An antibody Fv against a ribbon-helix-helix protein

The binder covers a short loop between two helices of a ribbon-helix-helix domain-containing protein from Hyphomicrobiales, and reaches toward a neighbouring strand. The loop presents serine, isoleucine and threonine, while the flanking helices carry arginines and glutamates.

The target sequence is MTVKRSLSIRGHRTSITLEEAFWRRLNALARERSITTAELVAEIDGARDAKVNLSSALRVHLLEEALERQKDESGSRDRDPL

The starting design is VH: EVKLEESGGGLVQPGGSMKLSCVASGITSEKTRSSWVRQSPEKGLEWVAEIYTKPVGYATHYAASVKGRFTISRDDSKSSVYLQMNNLRPEDTGIYYCTTRIFTRPPKDYWGQGTSLTVSS VL: DIVLTQSPASLAVSLGQRATISCRASESIDDDGNSLMNWFQQRPGQPPKLLIYAVDYLYSGVPARFSGSGSGTDFSLNIHPMEEDDTAMYFCQQKSEDSRTFGGGTKLEIK

Folding the sequences together gives this model.
């Protein structure tokens, strides 16, 4: 099931359609970096090849981030050094 | 290490102009948001303006109370952020802090020591 | 803009005891589980320093005796055990898509 959301990206309202699981992961990643979901999307949008659909770029980014997280095994924010 | 240094504050008459500068050292990330936050006894802490780097689209945002009068800008070659303030009012009086958030995981948050602005006749 | 109301305005706590500071937002700041509620400490003559970000994430270098909680409109900062170094002003701060505001502050001191 896809969900459409409207976000402000670089001062322009942009409609994005993603499956709910990808929205949840995108929101979680934004929270971990202490930025808004719109800010994270703007980052990914600005880095993508213009030929790549934004929703596809978001899904790929989230997949790559998840694979890198497992390899790093650096833990969560709860393991911050004192 | 990382250091943010503000400058350019002082005394100015209502209707006047002033430009604040913030120089950053020790920051290597390209994914940042820089902001100006001011503090006064009457209003407490108040966000004023923000600007992002190229990877996050160079977006700017302003508080309603300063929109149209203040302009935030940056010069990446000098690691500097600026706040041009025009048509100053007594209510703009306060300590102006430069802050920078780095969008790593976990994030990093830096503040300067502040520069004082007084708008008075 | 979203108004943040902190309570109490002033709080005195004995060494070793628990301090709790509340921050209430005038409307929900939740964005699908992403609430960007932050807590700052400010000592006299110093800029604010980040303690807690995104509700309950402990900022690097901050002692584990600091913690945050909350959702929707109601958020809290907890300090346990209270130590002498914790005497300061504390501010909540939120960021949402269209609003960026601070609470009015809470003065915390040793009883």
């Amino acid at each position: 099931m896809t969900v459409k959301r409207s976000l402000s990206i670089r001062g322009h309202r942009t409609s994005i359609t993603l499956e709910e699981a990808f929205w949840r992961r995108l929101n979680a990643l934004a929270r971990e970096r202490s930025i808004t979901t719109a800010e994270l999307v703007a980052e990914i949008d600005g880095a993508r090849d213009a030929k790549v659909n934004l929703s596809s770029a978001l899904r790929v980014h989230l997949l790559e981030e998840a694979l890198e997280r497992q390899k790093d095994e650096s833990g969560s924010r709860d393991r911050d050094p004192l | 290490e990382v250091k943010l240094e503000e400058s350019g504050g002082g005394l100015v008459q209502p209707g006047g102009s002033m430009k604040l500068s913030c120089v950053a050292s020790g920051i290597t990330s390209e994914k940042t948001r820089s902001s100006w936050v001011r503090q006064s006894p009457e209003k407490g802490l108040e966000w004023v303006a923000e600007i992002y780097t190229k990877p996050v689209g160079y977006a700017t945002h302003y508080a309603a109370s300063v929109k149209g009068r203040f302009t935030i800008s940056r010069d990446d070659s000098k690691s500097s952020v600026y706040l041009q303030m025009n048509n100053l009012r007594p209510e703009d009086t306060g300590i102006y802090y430069c802050t920078t958030r780095i969008f790593t995981r976990p994030p990093k948050d830096y503040w300067g020591q502040g520069t004082s602005l007084t708008v008075s006749s | 803009d979203i108004v943040l109301t902190q309570s109490p305005a002033s709080l005195a706590v004995s060494l070793g005891q628990r301090a709790t500071i509340s921050c209430r937002a005038s409307e929900s700041i939740d964005d699908d589980g992403n609430s960007l509620m932050n807590w700052f400490q400010q000592r006299p003559g110093q800029p604010p320093k980040l303690l807690i970000y995104a509700v309950d994430y402990l900022y690097s270098g901050v002692p584990a005796r600091f913690s945050g909680s909350g959702s929707g409109t109601d958020f809290s900062l907890n300090i346990h055990p209270m130590e002498e170094d914790d005497t300061a002003m504390y501010f909540c701060q939120q960021k949402s898509e269209d609003s960026r505001t601070f609470g009015g502050g809470t003065k915390l001191e040793i009883k």

All structures and binding outcomes here are computed, not measured. Binder residues carry H: or L: for the heavy or light chain, and target residues have no prefix. Numbering is sequential along each chain, not by an antibody scheme. Each trial edits the running best, initially the starting design, and is compared with it.

Trial 1 makes H:T104G in CDR-H3, where the threonine only grazes Arg33. Predicted binding is essentially unchanged, and the edit is not kept. The glycine brushes Glu32 and Arg33, and H:Arg33 now rests against Glu39. The threonine side chain seems to contribute little.

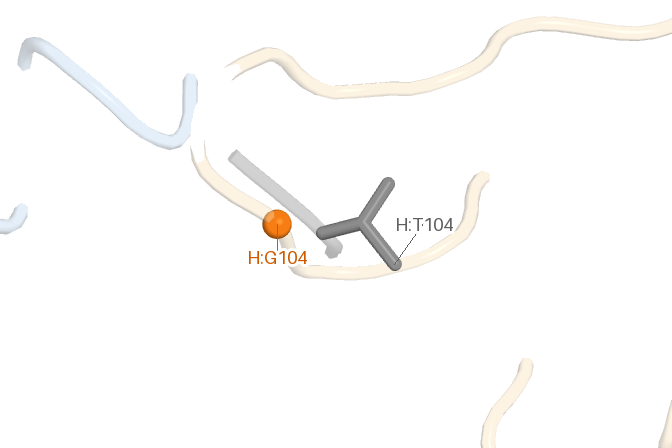
H:T104G, with no target residue near enough to draw; in close-ups the old side chain is gray, the new one orange and target residues blue. Dashes in these pictures mark polar contacts in a single prediction; the text goes by what most predictions agree on, which may be fewer bonds.

Trial 2, L:Y57N, replaces a CDR-L2 tyrosine that hydrogen-bonds to Arg31 and lies against Arg31 and Glu32. It is predicted to diminish binding. The asparagine holds no steady contact, probably because it lacks the ring's reach and flat surface, and hydrogen bonds gained by H:Arg101 and L:Gly33 do not compensate.

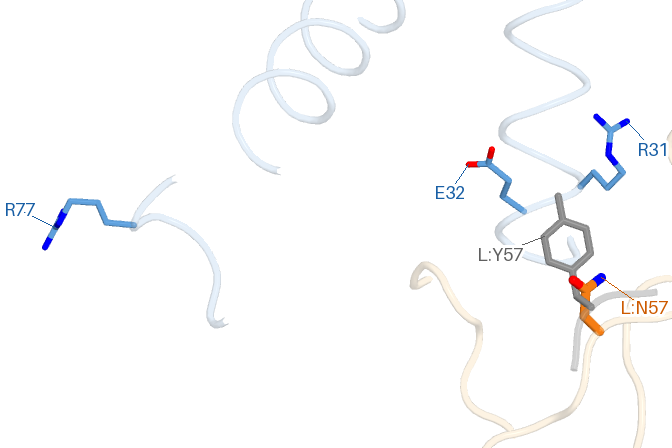
L:Y57N beside Arg31, Glu32 and Arg77.

Trial 3 combines H:F103L, L:Y53I and L:S96R. The CDR-H3 phenylalanine rests on Ile35, the framework tyrosine covers Ser34, and the CDR-L3 serine skims Thr36. Together the edits diminish predicted binding. H:Leu103 makes only glancing contacts, L:Ile53 still meets Ser34, and L:Arg96 merely skims Thr36. L:Ala54 and L:Tyr57 lose their hydrogen bonds to Arg31, a plausible cost that cannot be assigned to one edit.

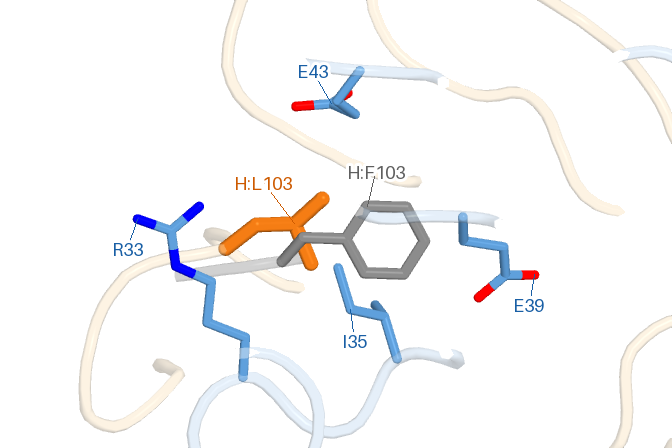
H:F103L with Arg33, Ile35, Glu39 and Glu43.

Trial 4 makes H:P55W, H:V56W and L:A54E. In CDR-H2 the proline lightly touches Arg10 and Glu43, and the valine Ala42, while the CDR-L2 alanine hydrogen-bonds to Arg31 through its backbone. Predicted binding is greatly diminished. The variant cannot be placed reliably on the target, so crowding by the larger side chains is only a guess.

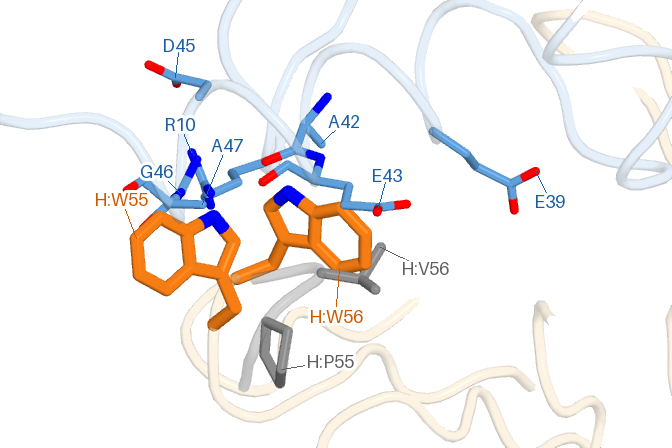
H:P55W and H:V56W laid onto the earlier pose, near Arg10, Ala42, Glu43 and Gly46.

Trial 5 tries H:Y52F, L:L36V and L:D56Y. The CDR-H2 tyrosine leans on and hydrogen-bonds to Glu39, the CDR-L1 leucine spans Ser34, Ile35 and Thr36, and the CDR-L2 aspartate forms a salt bridge with Arg31. The set is predicted to diminish binding. Without a hydroxyl, H:Phe52 only grazes Glu39 and Glu43; L:Val36 gives up Ser34; and L:Tyr56 finds no steady partner. Any of these losses could matter.

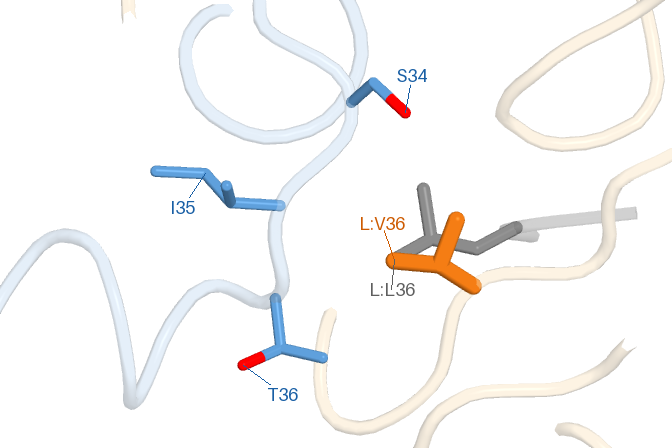
L:L36V against Ser34, Ile35 and Thr36.

Trial 6 brings together H:G57Y, L:D31Y and L:Y57W. The glycine has no steady contact, the CDR-L1 aspartate just reaches Thr37, and the tyrosine holds Arg31 and Glu32. These edits sharply diminish predicted binding. No dependable pose emerges, so contacts cannot explain the drop.

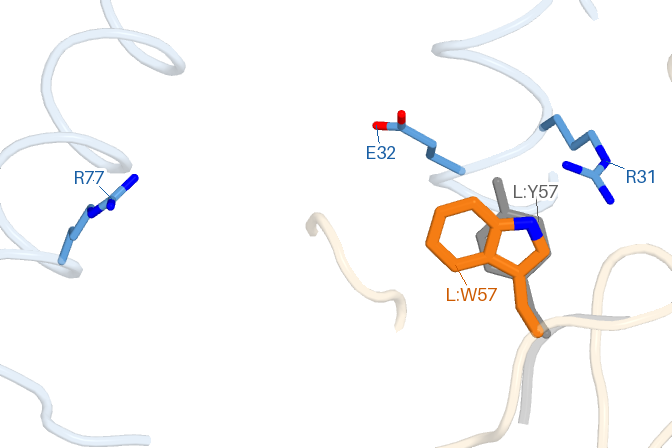
L:Y57W with Arg31, Glu32 and Arg77.

Trial 7 makes L:Y53L alone, at the framework tyrosine over Ser34. It is predicted to diminish binding greatly. Leucine scarcely reaches Ser34, and L:Tyr57 lets go of Arg31, as it does in the variant with isoleucine here. I infer that the ring both covers the target loop and helps position L:Tyr57.

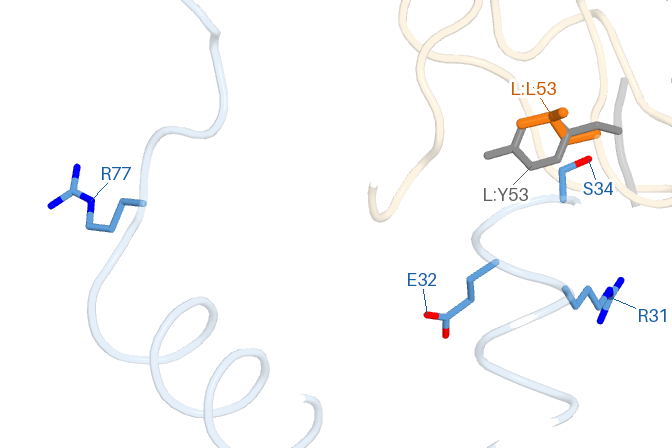
L:Y53L near Arg31, Glu32, Ser34 and Arg77.

Trial 8, L:A54I, changes the alanine whose backbone bonds to Arg31. Modelled binding is severely diminished, and the complex has no trustworthy pose. A backbone hydrogen bond needs a close approach, which a bulky, branched side chain may prevent.

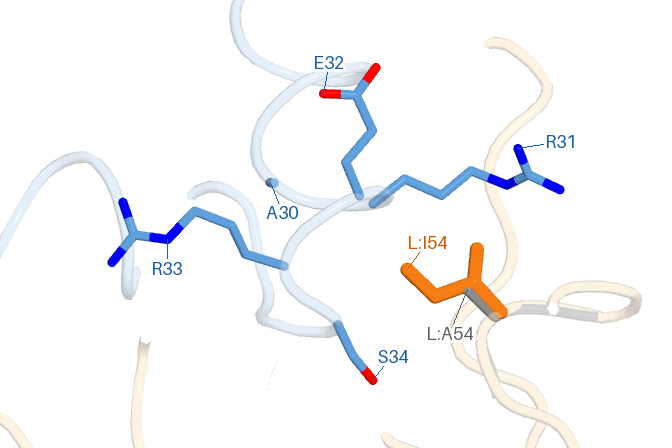
L:A54I laid onto the earlier pose, beside the target stretch from Ala30 to Ser34.

Trial 9 makes H:Y52R, at the tyrosine that hydrogen-bonds to Glu39. The edit is predicted to boost binding, and this variant replaces the starting design as the running best. Arginine forms a salt bridge with Glu39, while H:Thr53 settles against Glu43 and L:Asn34 bonds to the Asn27 backbone. Positive charge probably suits this acidic helix face, especially as the binder's own H:Glu50 lies close to Glu39.

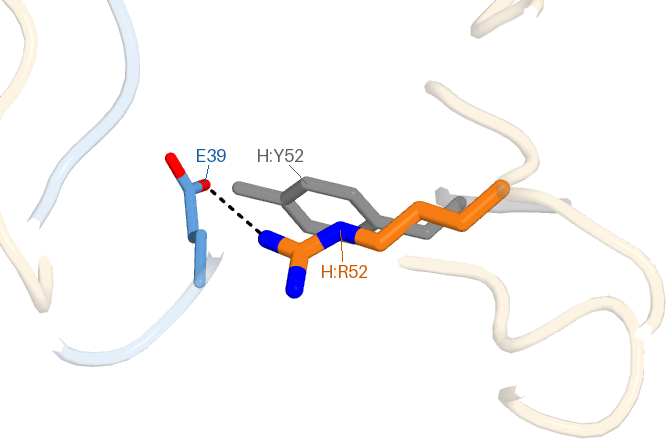
H:Y52R facing Glu39.

Trial 10 adds H:P107L, L:D32Q and L:S99V. The CDR-H3 proline sits on Arg33 and Ser34, the CDR-L1 aspartate now only brushes Arg5, Asn27 and Thr37, and the CDR-L3 serine has no steady contact. The combination boosts predicted binding, and all three edits join H:Y52R in the running best. H:Leu107 lies against Arg33, L:Gln32 against Leu7 and Thr37, and L:Val99 stays off the target. H:Arg105 trades Glu32 for Asp72 as a salt-bridge partner, and L:Arg100 loses a bridge to Glu39. The longer, neutral glutamine may fit better beside nonpolar Leu7, but no edit is isolated.

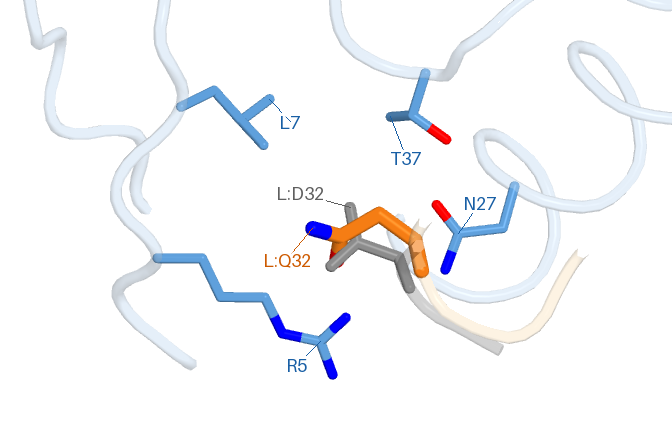
L:D32Q among Arg5, Leu7, Asn27 and Thr37.

Trial 11 repeats H:T104G on this background, where the threonine has no lasting contact. Predicted binding holds level, and the running best stands. Glycine has no partner either, consistent with a position outside the working interface.

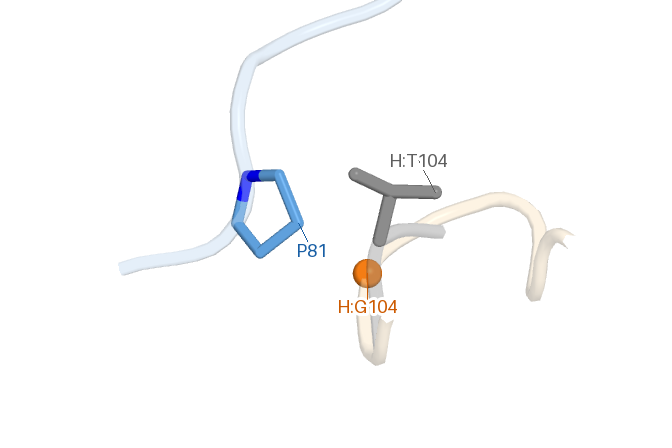
H:T104G near Pro81.

Trial 12 combines H:R33W, H:P55V and H:F103L. The CDR-H1 arginine forms a salt bridge with Glu39, the proline now covers Gly46 and Ala47, and the phenylalanine meets Arg33 and Ile35. Computed binding stays about the same, so none is kept. H:Trp33 spreads over Ile35, Glu39 and Glu43 and hydrogen-bonds to Glu43. H:Val55 adds contact with Glu43, and H:Leu103 retains its neighbours while bonding to Arg33 through its backbone. The new contacts may balance the lost salt bridge.

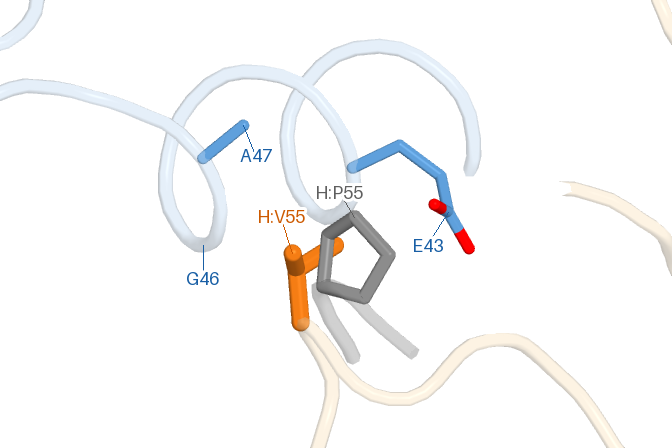
H:P55V beside Glu43, Gly46 and Ala47.

Trial 13 makes H:R33I, H:T53E and H:L107I. The arginine pairs with Glu39, the CDR-H2 threonine touches and hydrogen-bonds to Glu43, and the leucine rests on Arg33. The edits are predicted to diminish binding. H:Ile33 only grazes Ile35, H:Glu53 puts negative charge beside Glu43, and H:Ile107 meets Arg33 and Ser34. Removing a positive charge and adding a negative one opposite an acidic helix seems the likeliest cost.

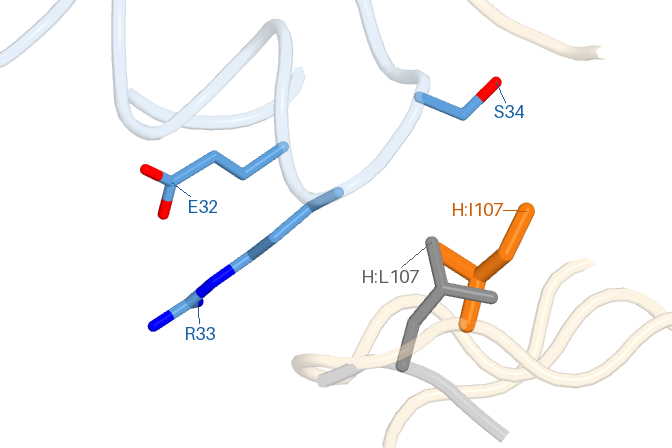
H:L107I with Glu32, Arg33 and Ser34.

Trial 14 takes H:R33W alone, replacing the arginine paired with Glu39. There is no clear change in predicted binding, and arginine stays. Tryptophan again covers Ile35, Glu39 and Glu43, with a hydrogen bond to Glu43. A broad ring with a donor can apparently stand in for the charge here.

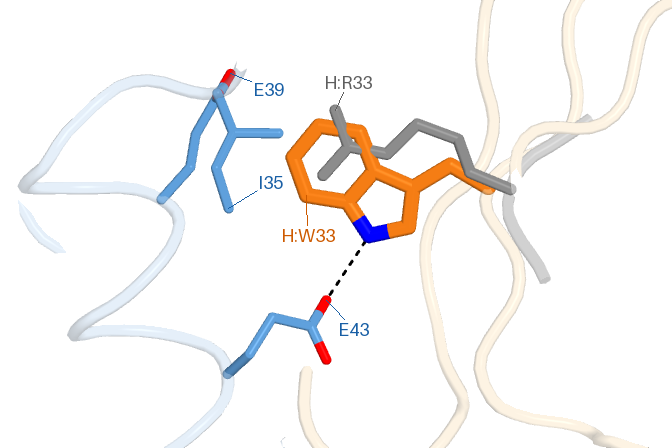
H:R33W over Ile35, Glu39 and Glu43.

Trial 15 tries H:R52Y, H:L107F and L:L36P. The arginine pairs with Glu39, H:Leu107 touches Arg33, and L:Leu36 spans Ser34 to Thr36. Predicted binding is greatly diminished. H:Tyr52 touches Glu39 without a salt bridge, H:Phe107 meets Arg33 and Ser34, and L:Pro36 loses the loop altogether. The bonds from L:Ala54 and L:Asp56 to Arg31 also go. Undoing H:Y52R probably costs something, and proline may unsettle the light chain's fit.

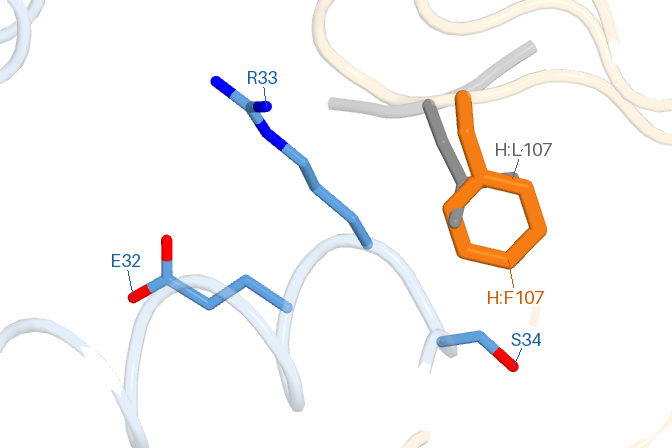
H:L107F with Glu32, Arg33 and Ser34.

Trial 16 makes H:T53G, L:D31W and L:E97N. The threonine bonds to Glu43, the aspartate now touches Thr36 and bonds to the Thr37 backbone, and the CDR-L3 glutamate skims Thr36 and Glu39. This set diminishes modelled binding. Glycine loses Glu43, and L:Asn97 only brushes Thr36. L:Trp31 lies on Leu7 and Thr37, while L:Gln32 shifts from Thr37 toward Arg5. The added packing may not repay the lost hydrogen bonds.

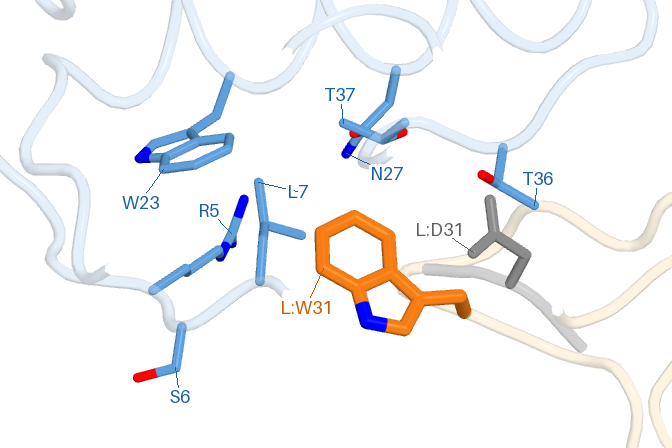
L:D31W near Arg5, Leu7, Trp23, Thr36 and Thr37.

Trial 17 combines H:T53K, L:A54M and L:R100D. The threonine holds Glu43, the alanine nestles against Arg31 with its backbone hydrogen bond, and the CDR-L3 arginine grazes Ser34. The edits are predicted to diminish binding markedly. H:Lys53 gains a salt bridge to Glu43 and a bond to the Leu82 backbone, while L:Asp100 has no steady contact. L:Met54 lies on Arg31 and Ser34 without the backbone bond, and L:Leu36 loses Ser34. Crowding at L:54 would fit the glutamate and isoleucine variants too, though the other edits may contribute.

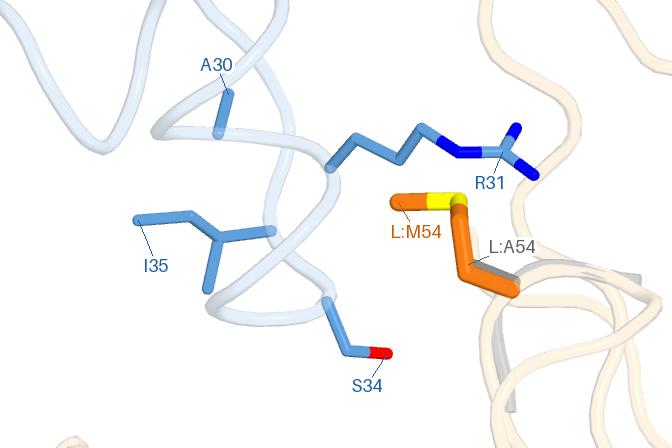
L:A54M beside Ala30, Arg31, Ser34 and Ile35.

Trial 18 makes H:P55V alone, at the proline over Gly46 and Ala47. Predicted binding is about the same, and proline remains. Valine covers the same patch and also Glu43, suggesting that either compact nonpolar residue serves.

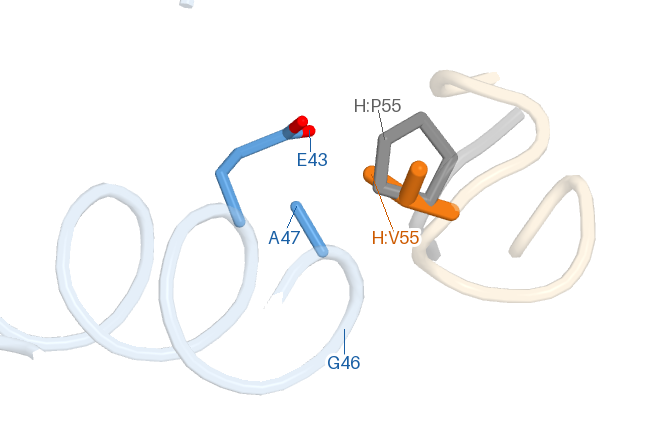
H:P55V with Glu43, Gly46 and Ala47.

The overall best is the design from trial 10, carrying H:Y52R, H:P107L, L:D32Q and L:S99V. It is predicted to bind far better than the start, and its interface is modelled with confidence.

Its sequence is VH: EVKLEESGGGLVQPGGSMKLSCVASGITSEKTRSSWVRQSPEKGLEWVAEIRTKPVGYATHYAASVKGRFTISRDDSKSSVYLQMNNLRPEDTGIYYCTTRIFTRPLKDYWGQGTSLTVSS VL: DIVLTQSPASLAVSLGQRATISCRASESIDDQGNSLMNWFQQRPGQPPKLLIYAVDYLYSGVPARFSGSGSGTDFSLNIHPMEEDDTAMYFCQQKSEDVRTFGGGTKLEIK

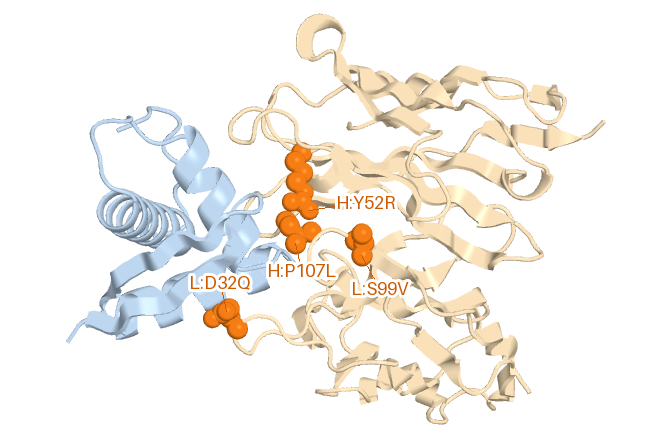
The whole final complex, with the target pale blue, the binder pale orange and side chains that differ from the start as orange spheres.

The predictions favor a binder whose light chain fits closely around Arg31 and the loop from Ser34 to Thr36. Single edits support tyrosines at L:53 and L:57 and a small alanine at L:54. Combined edits suggest, less directly, keeping L:Leu36 across the loop and acidic L:Asp56 opposite Arg31.

Along the helix bearing Glu39 and Glu43, they favor positive charge and hydrogen-bond donors: most clearly arginine at H:52, with threonine at H:53 and either arginine or tryptophan at H:33. H:Leu107, L:Gln32 and L:Val99 are favored as a group, while H:104 tolerates glycine and H:55 valine. The changes to avoid are bulk at L:54, smaller nonaromatic residues in place of L:Tyr53 or L:Tyr57, and probably negative charge facing Glu43.